# Fitting a nanobody to a hemerythrin-like protein

A tryptophan lies among methionines and leucines on the helical surface of our target, a hemerythrin-like domain-containing protein from Thermoflexus. Charged residues share this oily patch, where a nanobody sits in the model. Every structure and outcome here is computed, not measured.

Target sequence: MEPNGSLPAIAAALRAEHRLLRQMIARMADWLTEDVPPEALKERGRMLFEALEDHARYEEEELFAHLRKRSPQARRLVEMMELVHEEVRETLRAALGSPDPREDLWTLLQLSQEHFDVEEKEVFPLAEEPSEMRPPQEGSPCLT

Starting nanobody: EVQLVESGGGLVQAGGSLRLSCVASGITYLFQPRAWYRQPPGNERDWVATISFRNTYYADSVKGRFTVSRDNAKNTLYLQMNSLEPEDTATYYCWDFLYDIWGQGTLVTVSS

Residues are numbered sequentially along each chain, not by an antibody scheme. The binder starts with its CDR1 loop near target Leu20, CDR2 around target Asp54, and CDR3 against target Trp31. Each mutant is made from, and compared with, the best design so far.

## 1. T50I

What happens to predicted binding when the binder carries T50I?

Prediction: It deteriorates sharply.

Binder Thr50, in CDR2, only grazes target Met47 and Glu50, while isoleucine settles against Met47. That contact does not explain the loss, though a larger, nonpolar side chain may be awkward beside the glutamate. Threonine stays.

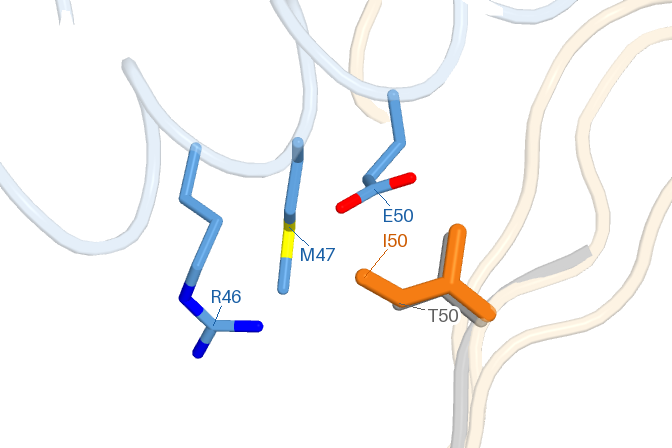
T50I beside target Arg46, Met47 and Glu50, with the old side chain gray, the new one orange and target residues blue. Only one of the repeated predictions is pictured each time, with dashes for its possible hydrogen bonds; a bond that most other predictions lack is treated as absent in the text.

## 2. S52P+F97W

Is predicted binding lower or higher after S52P+F97W?

Prediction: Lower.

In CDR2, proline touches target Glu50, Ala51 and Asp54 but loses serine's hydrogen bond to Asp54. In CDR3, tryptophan keeps phenylalanine's partners, adds target Met28 and hydrogen-bonds to the Met24 backbone. Elsewhere, binder Asp100 loses its hydrogen bond to target Trp31. The lost bonds may outweigh the added contacts, but neither mutation can be blamed alone. Both are dropped.

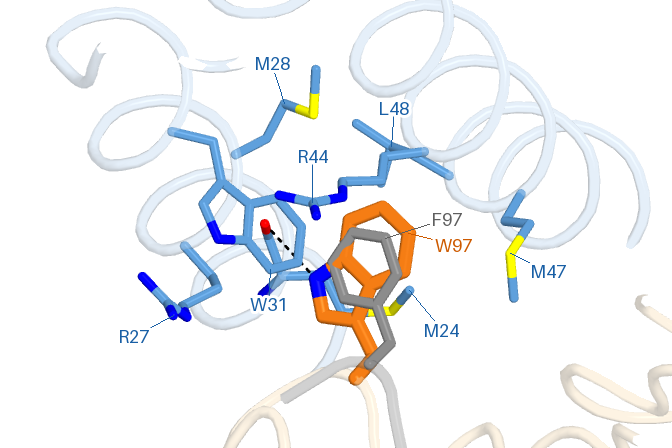
F97W among target Met24, Met28, Trp31 and Met47.

## 3. R54N+F97N

True or false: R54N+F97N would cost the binder some predicted binding.

Prediction: True, a great deal is lost.

Binder Arg54 gives up salt bridges to target Glu17 and Asp54, and binder position 97 loses its ring. The nanobody adopts a different pose, with its Asn54 near target Glu87 and Thr91 and its Asn97 against target Arg76 and Met80. Small, neutral amides apparently cannot hold the original arrangement. Neither is kept.

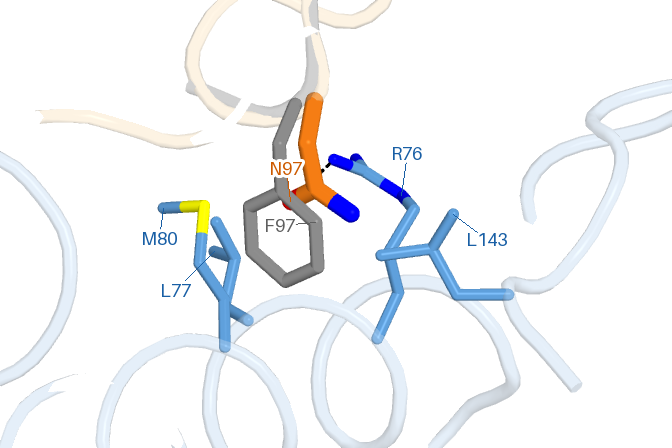
F97N near target Arg76 and Met80, with the old binder laid onto the new pose.

## 4. F53W+D100G

Is the F53W+D100G mutant expected to keep, gain or lose binding?

Prediction: Likely to lose binding, and heavily.

Tryptophan retains most partners of binder Phe53, in CDR2, but misses target His55. Glycine removes the hydrogen bond and packing between binder Asp100 and target Trp31. Binder Tyr37 also loses its hydrogen bond to target Glu43, although binder Thr50 gains one to target Glu50. Both loops may contribute to the loss, and the pair is discarded.

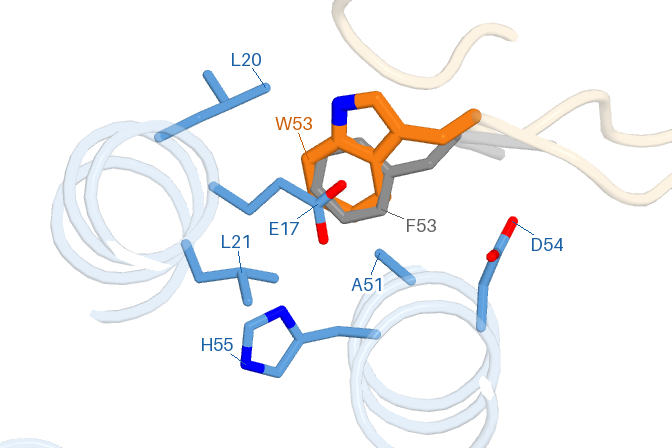
F53W with target Leu20, Leu21, Asp54 and His55.

## 5. Y29F+L98K

Is Y29F+L98K likely to hurt the interaction?

Prediction: Yes, it likely does.

Binder Tyr29 rests on target Leu20 and Gln23 and hydrogen-bonds to the latter. Phenylalanine, lacking the hydroxyl, makes no lasting contact. Lysine at binder position 98 forms its own hydrogen bond to Gln23 but gives up leucine's contacts with target Leu20 and Met24. Poorer coverage of these oily residues is a plausible cause. Neither mutation stays.

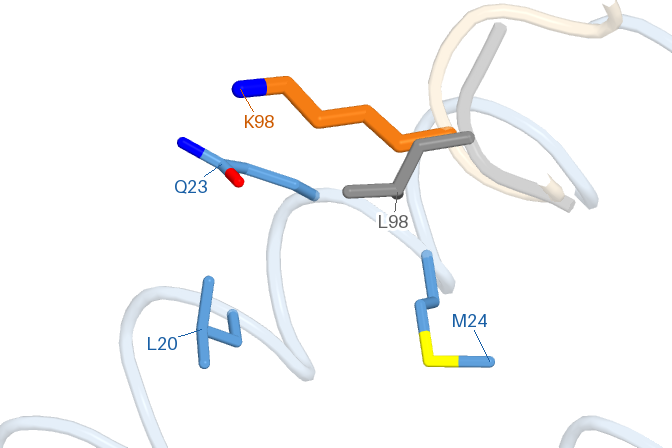
L98K beside target Leu20, Gln23 and Met24.

## 6. F97I

Would F97I make modelled binding worse or better?

Prediction: Much worse.

Binder Phe97 nestles among target Met24, Arg27, Trp31, Arg44, Met47 and Leu48. With isoleucine, the nanobody cannot be placed reliably. Isoleucine is hydrophobic too, so the ring's reach and flat shape probably matter. Phenylalanine remains.

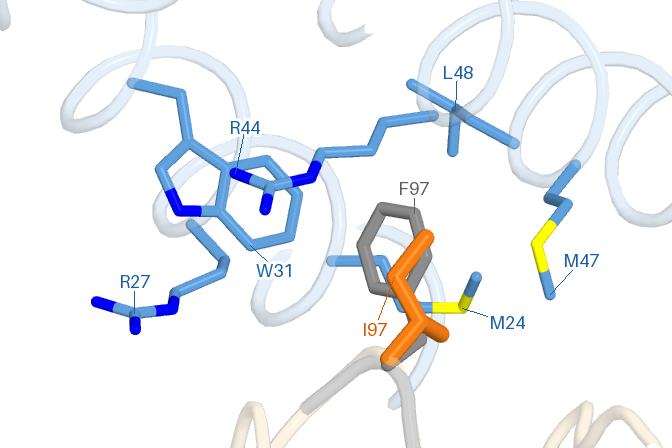
F97I with target Met24, Trp31, Met47 and Leu48.

## 7. F97G

What happens to predicted binding with F97G?

Prediction: It deteriorates.

Without the side chain, the binder takes another pose, in which its Gly97 merely brushes target Leu77 and Met80. This suggests the ring anchors the original placement. The contacts do not explain why glycine costs less than isoleucine. The mutation is dropped.

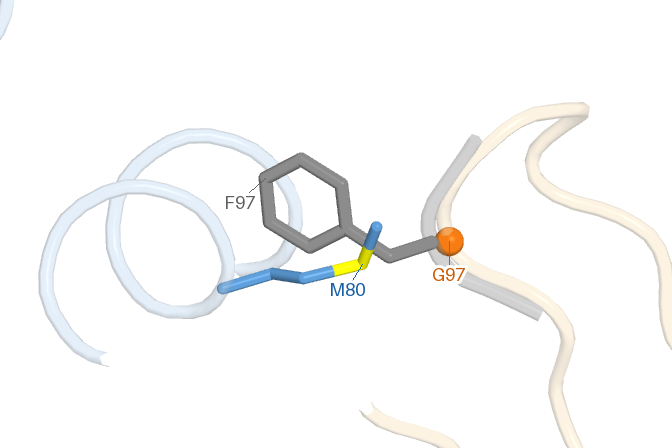
F97G near target Met80, with the old binder overlaid on the new pose.

## 8. F97I+Y99F

Is computed binding lower or higher after F97I+Y99F?

Prediction: Far lower.

Binder Tyr99 only skims target Arg27, and removing its hydroxyl does not rescue F97I. Again no dependable placement emerges. Since F97I does this alone, the mutant says little about Y99F. Neither carries forward.

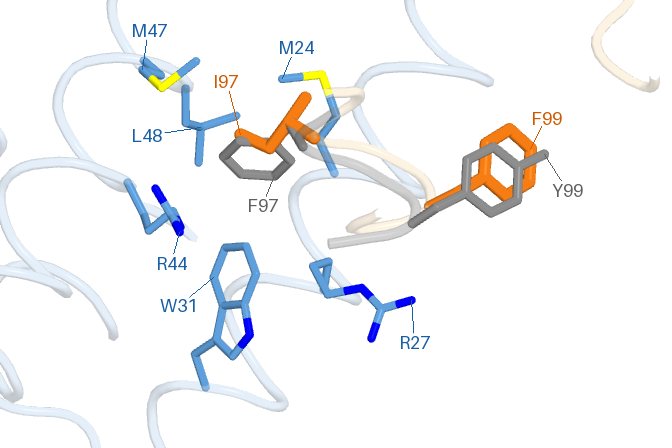
F97I+Y99F with target Met24, Arg27, Trp31 and Met47.

## 9. F53W

True or false: F53W alone would cost some predicted binding.

Prediction: True, binding is lost.

The larger ring still meets target Glu17, Leu20, Leu21, Ala51 and Asp54, but again misses His55, suggesting a poorer fit. An added hydrogen bond from binder Asn55 to target Asp54 does not compensate. The loss is milder than in mutant 4, implying that D100G does additional harm there. Binder Phe53 stays.

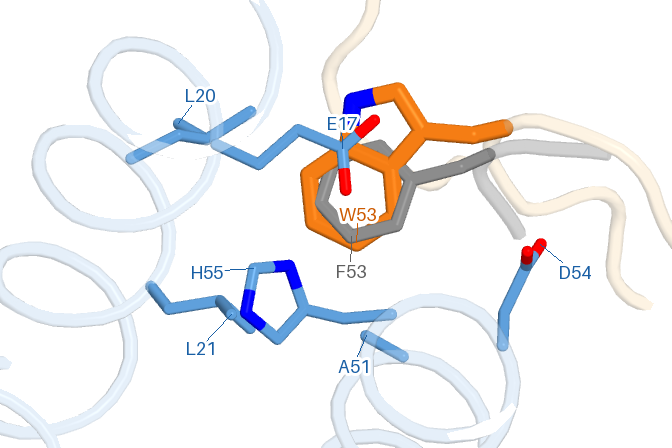
F53W among target Glu17, Leu20, Ala51 and His55.

## 10. F97R

Is F97R likely to hurt the interaction?

Prediction: Yes, severely.

The nanobody shifts, and its new arginine lies against target Arg76 and Met80, hydrogen-bonding to the Arg76 backbone. A positive charge probably suits the original pocket poorly, since it is largely oily and flanked by target Arg27 and Arg44. The mutation is discarded.

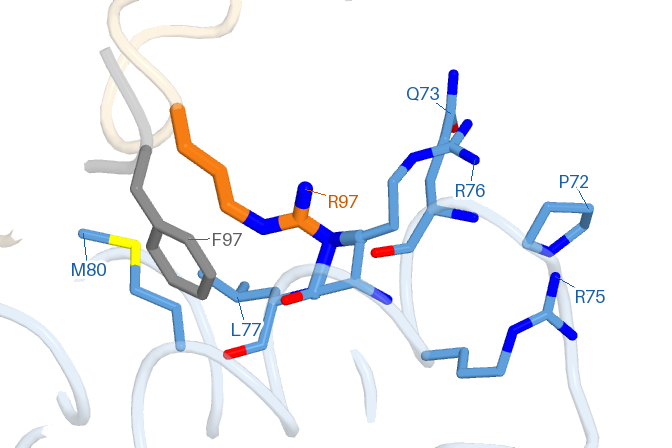
F97R near target Arg76, Leu77 and Met80, with the old binder laid onto the new pose.

## 11. F97L

Would F97L make modelled binding worse or better?

Prediction: Much worse.

Leucine often passes for a conservative replacement of phenylalanine, yet here no convincing complex emerges. It presumably cannot span the pocket between target Met24, Trp31 and Met47 as the ring does. The starting nanobody remains the best design so far.

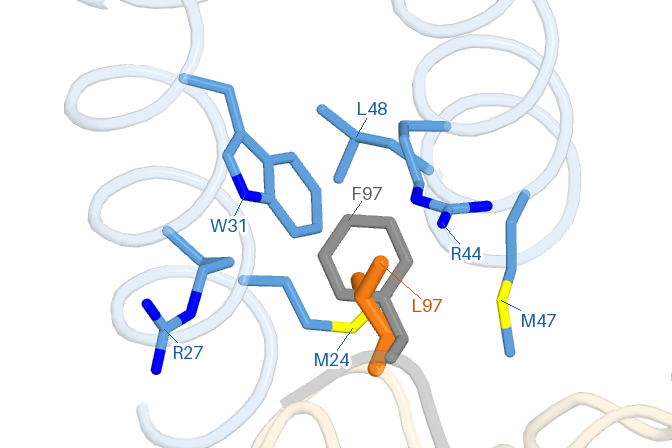
F97L with target Met24, Trp31, Arg44 and Met47.

## 12. L30G

What happens to predicted binding when the binder carries L30G?

Prediction: It improves.

Neither leucine nor glycine at this CDR1 position makes sustained contact with the target, so contacts do not explain the gain. Glycine allows backbone angles that other residues disfavor and may let the loop settle more comfortably. L30G joins the best design so far.

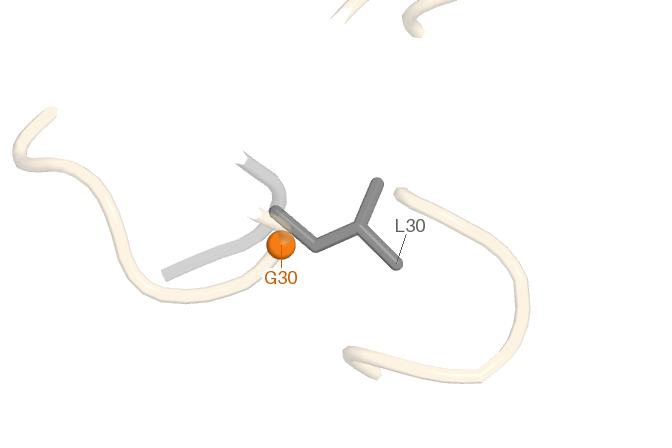
L30G, with no target residue close enough to be drawn.

## 13. L98I

Is predicted binding lower or higher after L98I?

Prediction: Higher.

In this background, both side chains touch target Gln23 and Met24, and the binder's backbone hydrogen bond to target Arg27 persists. The new contact is elsewhere, between binder Ser52 and target Ala51. Isoleucine branches closer to the backbone and may subtly adjust how the nanobody sits. L98I is kept alongside L30G.

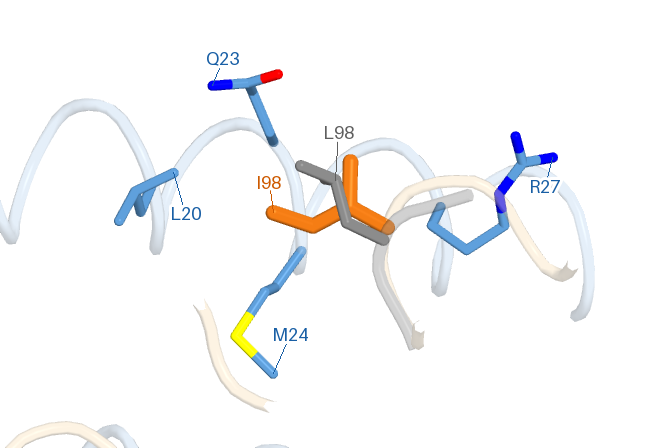
L98I beside target Leu20, Gln23, Met24 and Arg27.

## 14. F31M+Y57N

True or false: F31M+Y57N would cost some predicted binding.

Prediction: False; it gains binding.

Binder Phe31 leans on target Leu20, which methionine scarcely reaches. At binder position 57, asparagine keeps tyrosine's contact with target Glu50 but loses the hydrogen bond to its backbone. Thinner contacts do not explain an improvement, and neither mutation is tested alone. Both enter the best design so far.

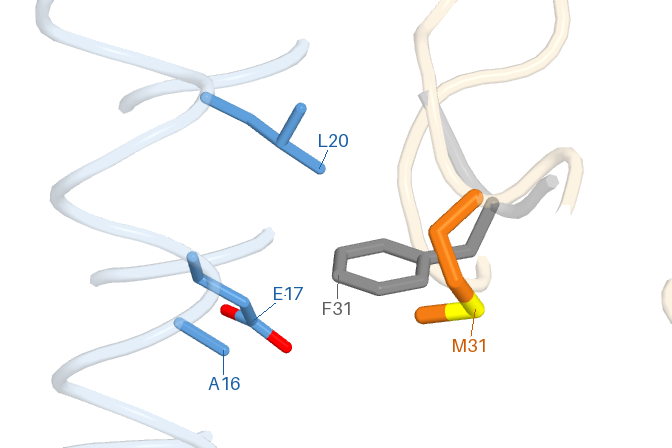
F31M near target Ala16, Glu17 and Leu20.

## 15. N55K+I98L

Is the N55K+I98L mutant expected to keep, gain or lose binding?

Prediction: Likely to lose a great deal.

Lysine preserves binder Asn55's packing and backbone hydrogen bond with target Asp54. Restoring leucine loses target Leu20, which binder Ile98 reaches in the current design. Contacts from binder Trp47 to target Met47 and binder Asp100 to target Arg27 also vanish. Mutant 13 suggests the reversal contributes, but lysine's share is unknown. Both are dropped.

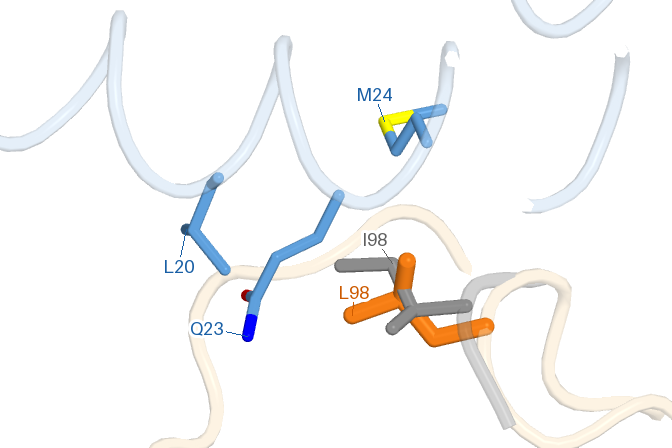
I98L beside target Leu20, Gln23 and Met24.

## 16. F53K

Is F53K likely to hurt the interaction?

Prediction: Yes, badly.

Lysine forms a salt bridge with target Glu17 but abandons the ring's contacts with Leu20, Leu21, Ala51, Asp54 and His55. Neighboring binder Ser52 also loses its hydrogen bond to target Asp54. A charge pair seems a poor trade for a filled pocket, and phenylalanine stays.

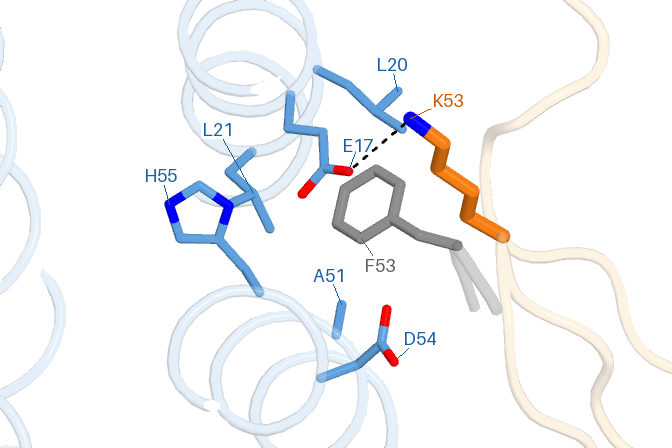
F53K among target Glu17, Leu20, Leu21 and His55.

## What this target wants

The best design overall is mutant 14, carrying L30G+F31M+Y57N+L98I. It is predicted to bind far better than the start, with a confidently modelled interface.

Final sequence: EVQLVESGGGLVQAGGSLRLSCVASGITYGMQPRAWYRQPPGNERDWVATISFRNTNYADSVKGRFTVSRDNAKNTLYLQMNSLEPEDTATYYCWDFIYDIWGQGTLVTVSS

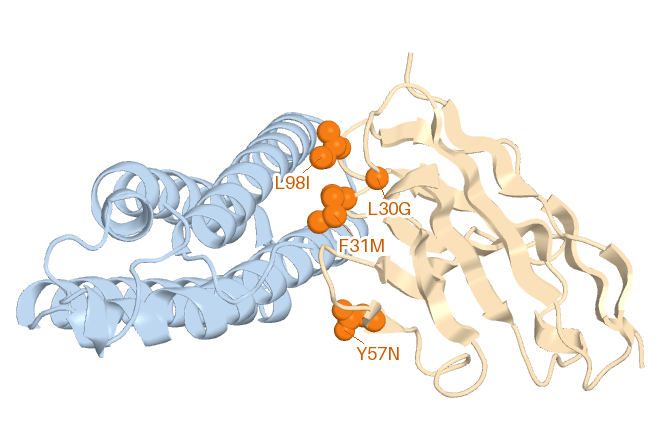
The final complex, with the target pale blue, the binder pale orange and side chains that differ from the start as orange spheres.

The predictions favor phenylalanines at binder positions 53 and 97, the first between target Leu20, Leu21 and His55, the second among target Met24, Trp31 and Met47. Every mutant replacing either fares worse, including those with a larger aromatic ring. At binder position 98, isoleucine is preferred to leucine.

The favored design also retains its polar contacts. Binder Ser52, Arg54 and Asn55 hydrogen-bond to target Asp54, and the arginine forms salt bridges with both that residue and target Glu17. Binder Tyr37 and Asp100 hydrogen-bond to target Glu43 and Trp31, respectively. Binder Trp47 and Trp95, never varied, cover target Met47.

There is more freedom at the edges, where the predictions favor binder Gly30 and the pairing of Met31 with Asn57. They argue against isoleucine at binder position 50, against the combinations that put lysine at 55 or 98, and especially against trading either central phenylalanine for a positive charge.